Designing a nanobody against a ribonuclease P protein

The surface this nanobody covers combines several strands, the end of a helix and the C-terminal tail of the ribonuclease P protein component from Candidatus Hydrogenedentes. It is rich in arginine, with alanine, glycine and leucine among the charged residues.

Target sequence: MTETLRRAVPSPLGFPRSARITRPSDFKRVFEQGRKTVGGNFICYAARGEEGEGSRLGFAVSRKTGNAVARNRTKRRLREYFRLHRAQFLPDTLVVVVARPGCSALSAAECAQELESLFRRGGLLRG

Starting nanobody: QVQLVETGGGLVQAGGSLRLSCATSGFTFKDYGMGWYRQAPGKERELVASINIFGDTKYADSVKGRFTISRDNAKNTISLEMNSLKPDDTAVYYCNILGKDPKGAPNWGQGTQVTVSS

The predicted pose of the binder on its target:
Amino acid sequence: MTETLRRAVPSPLGFPRSARITRPSDFKRVFEQGRKTVGGNFICYAARGEEGEGSRLGFAVSRKTGNAVARNRTKRRLREYFRLHRAQFLPDTLVVVVARPGCSALSAAECAQELESLFRRGGLLRG
Amino acid sequence: QVQLVETGGGLVQAGGSLRLSCATSGFTFKDYGMGWYRQAPGKERELVASINIFGDTKYADSVKGRFTISRDNAKNTISLEMNSLKPDDTAVYYCNILGKDPKGAPNWGQGTQVTVSS
């Protein structure tokens, strides 16, 4: 008897599409005009967004970081971090996280710790 | 190697002013948030002022309205203007990057002593 798979539903209050960077022009602006902070397994690019738009978050996980399973795991960890911590980011800020090769070797806790350290070094978090 | 050199401390009477400076090298200064910390005898080091990569500032409640942090990305320096100094401001003052990153976090510098007499 096949049990219905329980699908994780993205939290619309946690990390909705409106809080995501989706347009190529926004990615281009952040990469070209933003400030770069390099960590061990991630790079953070951050730029001022439009006033009143709130923080918008995105990521880039290329094929260089692993196979499809590893890349999807990295993407889930980034989305989970954003879902849990989006309210802590400064308002009106665009943030793009670029995953580096080797990031899939991190545990979930190590990943969260590296991301937090990276954002705090830029002064991008409220607390 | 990251280096941080604090200057500008000294002895000053309560109500007086001092300006601290921090010269940095060994990292891409403009891409890091920076902070001023202080440590009084027998106490833990505490962050008193910070300035992020965009220039936004934050202050501890104990210094808000009296201290002003600024940065100069062309000279790779940060400064702390300290006004209306109180004896409770007596401490060794240090600068450093914000956050913790074992790979990129610098060691602390020597600091600069600020002594505020009543």

All structures here are modeled, and each verdict on binding is a prediction drawn from the modeled interface, not a measurement. Residues are numbered sequentially along each chain, without an antibody numbering scheme, and every replacement is in the binder.

At the start, the binder's CDR1 meets target K36 and T37 through D31, and target R121 through Y32 and G33. In CDR2, N52 and I53 hydrogen-bond to the backbone at target G123 and G122, while F54 lies across the strands. Binder D56 forms a salt bridge with target R48, and binder K58 reaches the backbone of the target's tail. This design is the first running best.

1. What happens when I53D in CDR2 is combined with L98W and G99M in CDR3? Result: the design ranks far worse, and the starting sequence stays. Binder I53 rests against target R35, G122 and L124, whereas binder L98 and G99 only graze the helix end around target R120 and R121. The variant cannot be placed reliably, so its contacts are unknown. A charge at a nonpolar contact or extra bulk in CDR3 could be responsible, but this round cannot separate them.

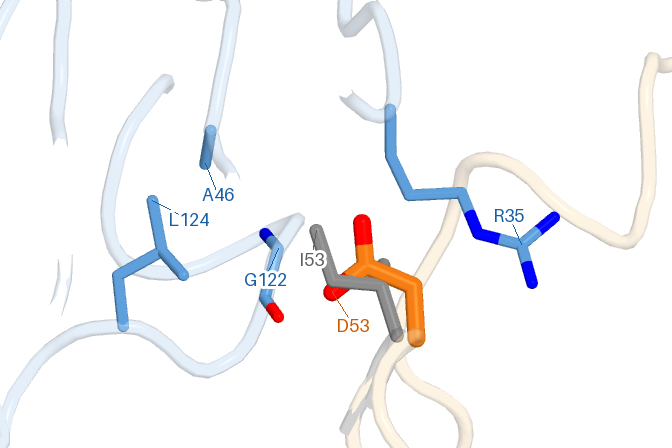
I53D laid onto the earlier design's pose, with the old side chain gray, the new one orange and target R35, A46, G122 and L124 blue. Here and below, any dashes link polar atoms that lie close in one sampled model; a bond that most other predictions lack is treated as absent in the text.

2. How does L98Y in CDR3 fare on its own? Result: predicted binding is greatly reduced, and the replacement is dropped. The leucine has only faint contact with target R120, R121 and G123, yet with tyrosine the model finds no dependable arrangement for the complex. Such light contacts do not explain the loss, though the larger ring may disturb the shape of CDR3.

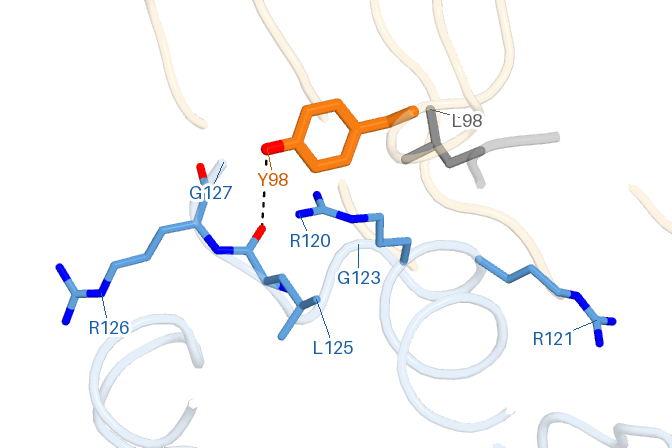
L98Y beside target R120, R121, G123 and L125 to G127.

3. What comes of D31Q and Y32A in CDR1, together with P106A in CDR3? Result: predicted affinity is higher, and all three enter the running best. Like the aspartate, Q31 leans on target K36 and makes a backbone hydrogen bond to target T37. A32 only brushes target R121, where the tyrosine had fuller contact, and binder position 106 has no lasting contact in either form. Binder F54 also gains contact with target R35. The loops may settle more comfortably, but no single replacement can take the credit.

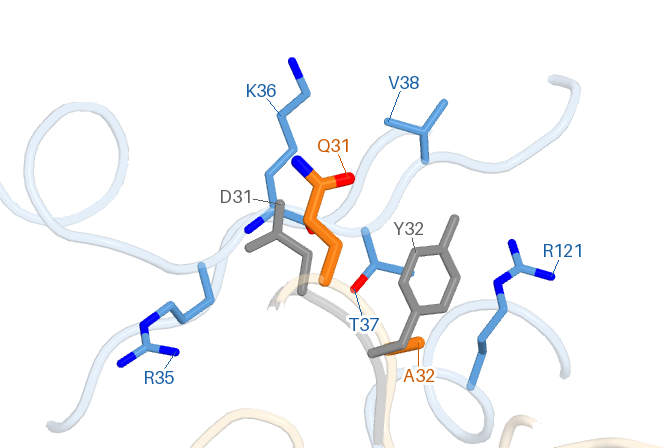
D31Q and Y32A with target R35, K36, T37, V38 and R121.

4. Does shortening the CDR1 amide by one carbon, Q31N, matter? Result: the design ranks worse, so glutamine stays. N31 retains the contacts with target K36 and T37, touches target R35 and adds a hydrogen bond to the K36 backbone. Binder K30 also gains a backbone hydrogen bond to target R35. However, binder F54 loses target R35, and binder I97 loses target R121. Those losses may outweigh the local gains, a reason to look beyond the replaced residue.

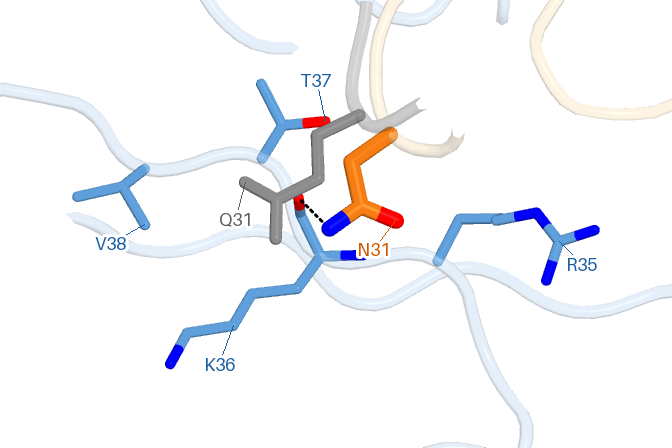
Q31N along the target strand from R35 to V38.

5. What is the effect of I53T in CDR2 with I97Y and G99E in CDR3? Result: the set is predicted to weaken binding greatly and is discarded. In the running best, I53 sits against target R35, G122 and L124, I97 lies against target R121, and G99 skims target R120. Glutamate might seem a natural partner for that arginine, but the variant yields no trustworthy complex in which to check.

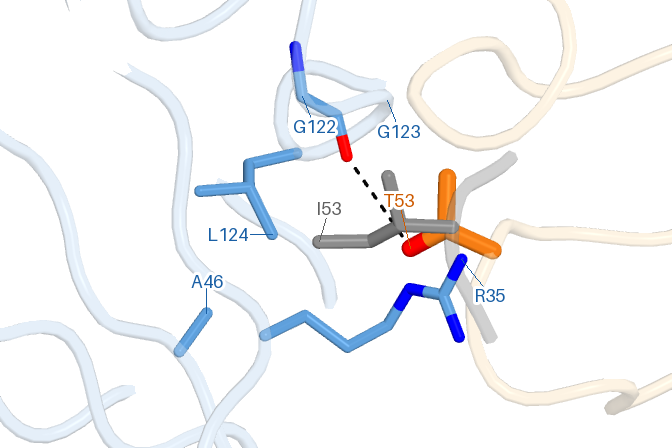
I53T near target R35, A46, G122, G123 and L124.

6. And what does I53T do alone? Result: it ranks far worse, again without a reliable placement, and isoleucine is retained. Threonine is branched like isoleucine, but smaller and polar. It could in principle keep the backbone-to-backbone hydrogen bond with target G122, so the likelier problem is side-chain fit against target R35, G122 and L124. Because I53T is enough to cause a large loss, round 5 says little about its CDR3 replacements.

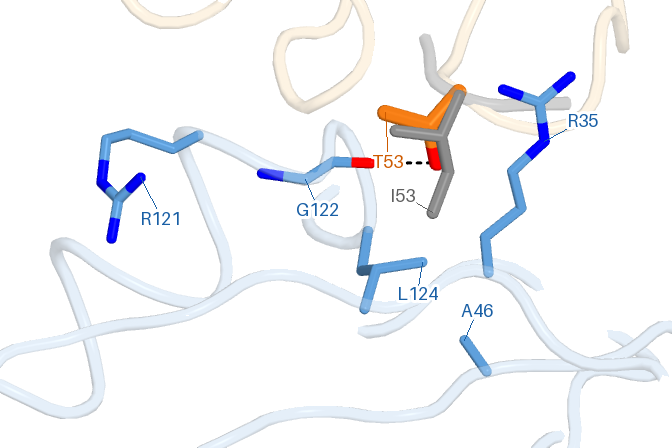
I53T with target R35, A46, R121, G122 and L124.

7. How does the binder respond to Q31P in CDR1 plus N52F and I53V in CDR2? Result: predicted affinity is much lower, and none is kept. The new contacts are uncertain, but the old ones suggest hazards. Proline constrains the backbone where Q31 bonds to target T37, phenylalanine cannot reproduce the hydrogen bond from N52 to the backbone of target G123, and valine offers less surface to target R35 and L124. Any of these might contribute.

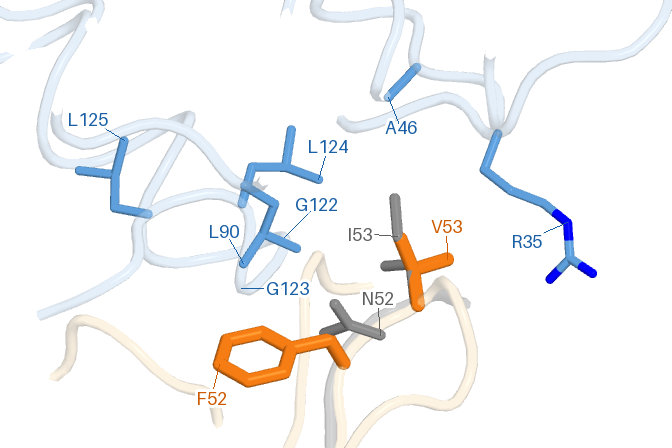
I53V and N52F laid onto the earlier design's pose, near target R35, L90, G122, G123 and L124.

8. What about an aromatic ring in CDR1, with Q31F? Result: it is predicted to be very harmful, and Q31 remains. F31 still lies against target K36 and keeps the backbone hydrogen bond to target T37, so the contacts do not account for the drop. Possibly a flexible polar side chain suits this spot beside a lysine better than a rigid hydrophobic ring.

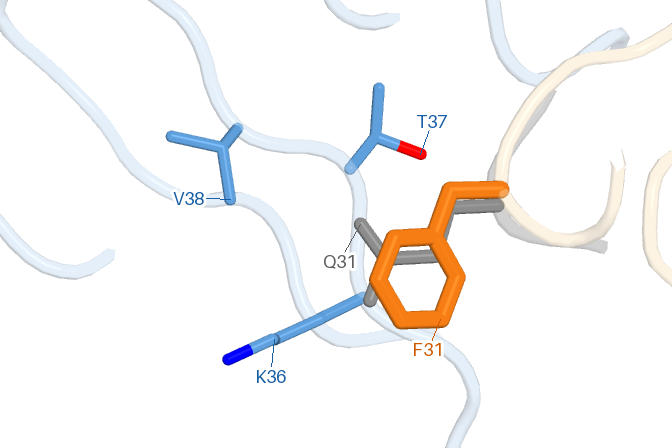
Q31F next to target K36, T37 and V38.

9. What follows from reversing a CDR1 charge with K30E? Result: predicted binding is improved, and E30 joins the running best. Neither the lysine nor the glutamate holds a stable contact with the target in this comparison. Longer-range electrostatics is a plausible explanation: target R35 and K36 are positive, and binder K30 lay close to the like charge of R35 in the starting design.

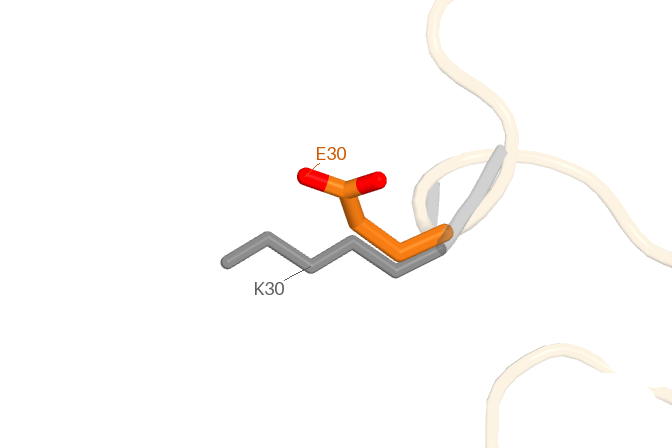
K30E, with no target residue close enough to be drawn.

10. How does a larger nonpolar side chain in CDR2, I53F, compare? Result: the design ranks far worse and is set aside. At this stage I53 makes backbone hydrogen bonds to target R35 and G122 while nestling against both and against target L124. With phenylalanine, the model cannot settle on a binding position. Hydrophobicity alone is apparently not enough, and size and shape probably matter too.

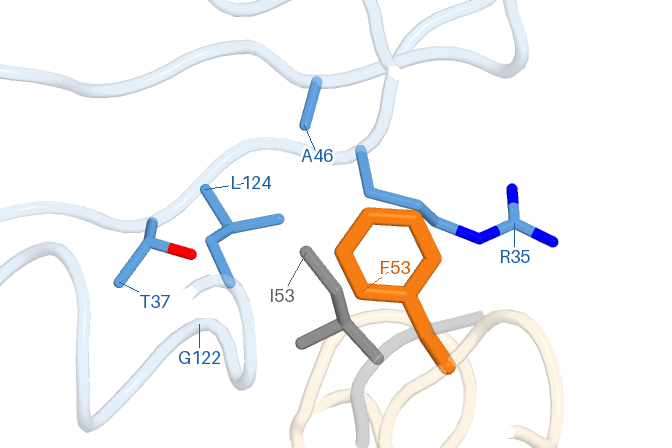
I53F among target R35, T37, A46, G122 and L124.

11. Where do I53V in CDR2 and L98I and G99D in CDR3 leave the design? Result: predicted binding is sharply reduced, and the running best stands. Valine trims the side chain that meets target R35, G122 and L124. In CDR3, isoleucine moves a branch point near the target's helix end, and aspartate replaces a flexible glycine near target R120. No credible complex emerges, and valine cannot be singled out as the cause.

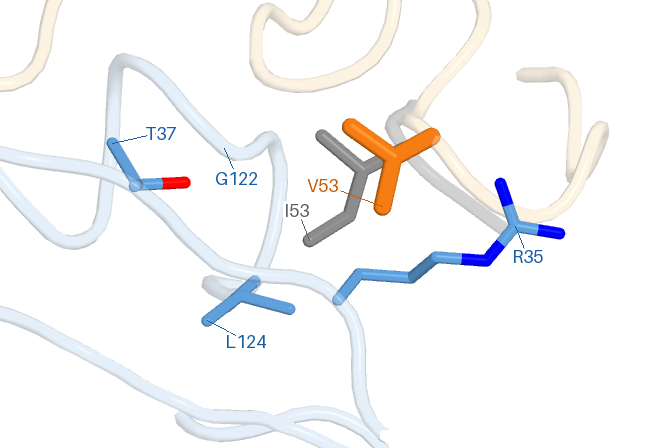
I53V laid onto the earlier design's pose, with target R35, T37, G122 and L124.

12. What does exchanging a CDR2 ring for an aliphatic side chain, F54L, do? Result: it is predicted to strengthen binding greatly, and L54 is carried forward. The phenylalanine touches target R35, A46, A47, R48, T93 and L124. Leucine keeps the packing with R35, A46 and A47 and makes a backbone hydrogen bond to R48, while binder I53 loses contact with target L124. The smaller side chain may let CDR2 sit against the strand with less strain, even though it covers less of the target.

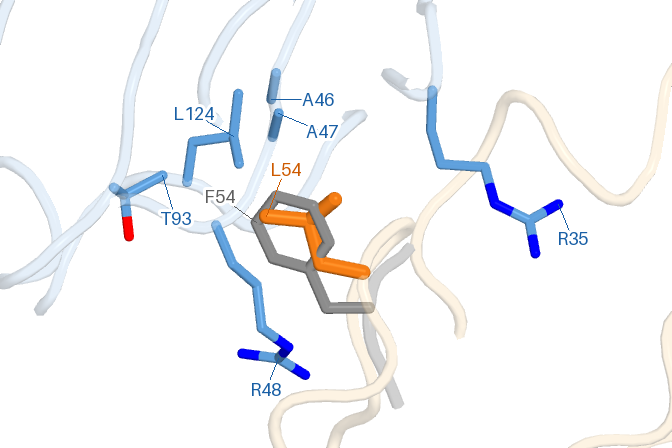
F54L against target R35, A46, A47, R48, T93 and L124.

13. What happens when L98D puts a negative CDR3 charge near the target's arginines? Result: predicted affinity is much lower, so leucine stays. D98 grazes target R120, R121 and G123 just as leucine does, forming no salt bridge. Binder Q31 even gains contact with target T37 and V38, including a hydrogen bond to the V38 backbone. The contacts leave the loss unexplained, but together with L98Y it suggests that leucine supports the binder's own loop structure.

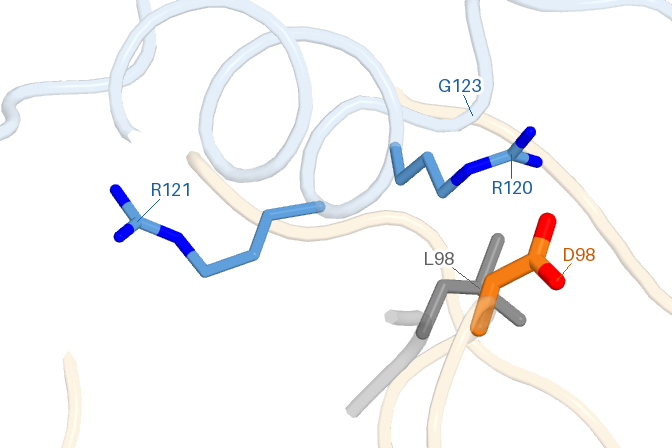
L98D near target R120, R121 and G123.

14. How is a flexible, neutral amide received in CDR2, with I53Q? Result: it ranks far worse and is not adopted. Isoleucine now lies against target R35 and G122, with its backbone bonded to G122, while the glutamine variant has no well-defined position on the target. Taken with threonine and phenylalanine, this points to a site that prefers a compact, wholly aliphatic side chain.

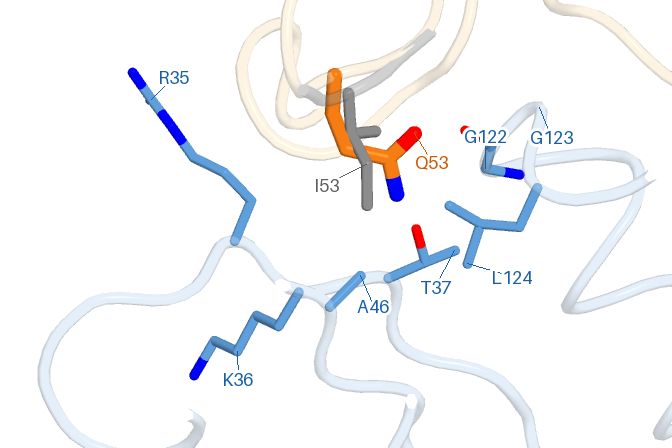
I53Q laid onto the earlier design's pose, near target R35, A46, G122 and L124.

15. Does adding a side chain in CDR3, G99V, change the picture? Result: predicted binding is reduced, and glycine is kept. G99 lightly touches target R120, whereas V99 has no persistent target contact. The neighboring binder K100 gains a salt bridge with target E116 and contact with target R120. These gains do not explain a decline, but valine may push the loop into a less favorable shape than glycine allows.

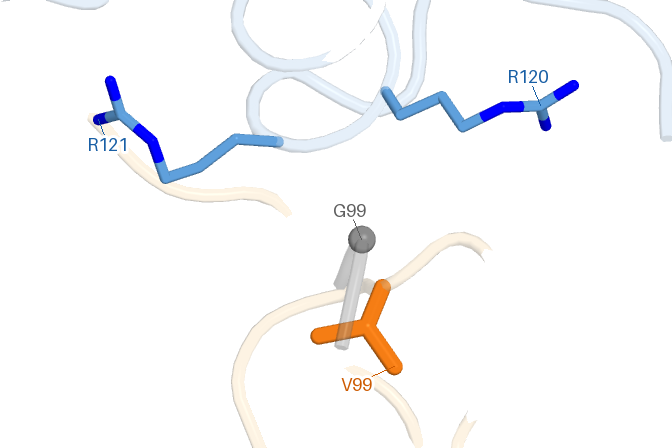
G99V beside target R120 and R121.

16. What is the combined effect of E30R and Q31D in CDR1 and L54F in CDR2? Result: the design ranks far worse, leaving the running best unchanged. R30 brings a positive charge close to target R35, and D31 adds contact with that arginine while keeping target K36 and T37. F54 trades target R35 for packing with R48, T93 and L124, and binder I53 regains target L124. Charge repulsion and the returning ring are plausible causes, in line with rounds 9 and 12. F54 keeps the backbone hydrogen bond to target R48 here, so that bond is not unique to leucine.

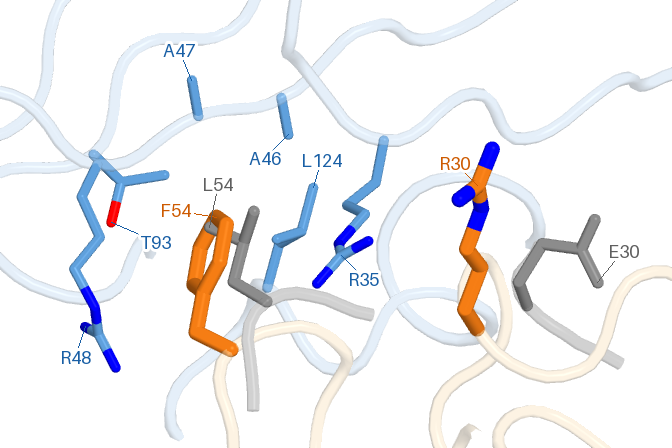
L54F and E30R with target R35, A46, A47, R48, T93 and L124.

The best design overall comes from round 12 and carries K30E, D31Q, Y32A, F54L and P106A. It ranks far better than the start, and its interface is predicted with confidence.

Final nanobody: QVQLVETGGGLVQAGGSLRLSCATSGFTFEQAGMGWYRQAPGKERELVASINILGDTKYADSVKGRFTISRDNAKNTISLEMNSLKPDDTAVYYCNILGKDPKGAANWGQGTQVTVSS

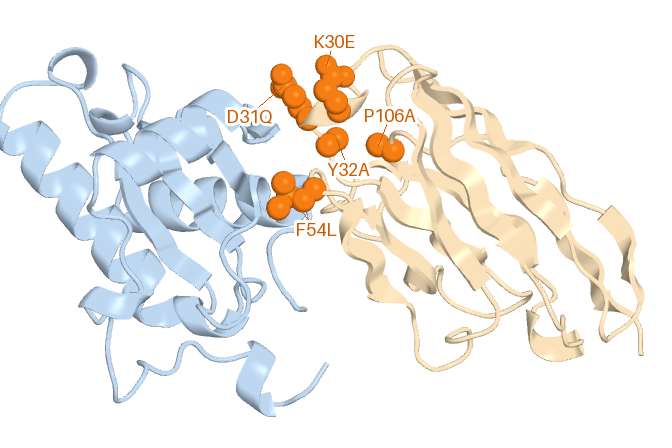
The whole final complex, with the target pale blue, the binder pale orange and side chains that differ from the start as orange spheres.

For this target, the predictions favor an interface centered on CDR2. Binder position 53 does best as isoleucine against target R35 and G122, and position 54 does much better as leucine than as phenylalanine over target R35, A46 and A47. Around them, binder N52 bonds to the backbone of target G123, binder D56 pairs with target R48, and binder K58 bonds to the backbone of target L125 and R126. Binder G33 and I97 hold target R121. These supporting contacts appear in the final model, though none is tested by a replacement of its own.

In CDR1, the predictions favor glutamate at position 30 and glutamine at 31, beside the target's basic strand. In CDR3, they favor keeping L98 and G99 despite their slight contact with the target. They disfavor a positive charge at 30, asparagine or phenylalanine at 31, polar or aromatic side chains at 53, tyrosine or aspartate at 98, and valine at 99, even where such a replacement adds contacts.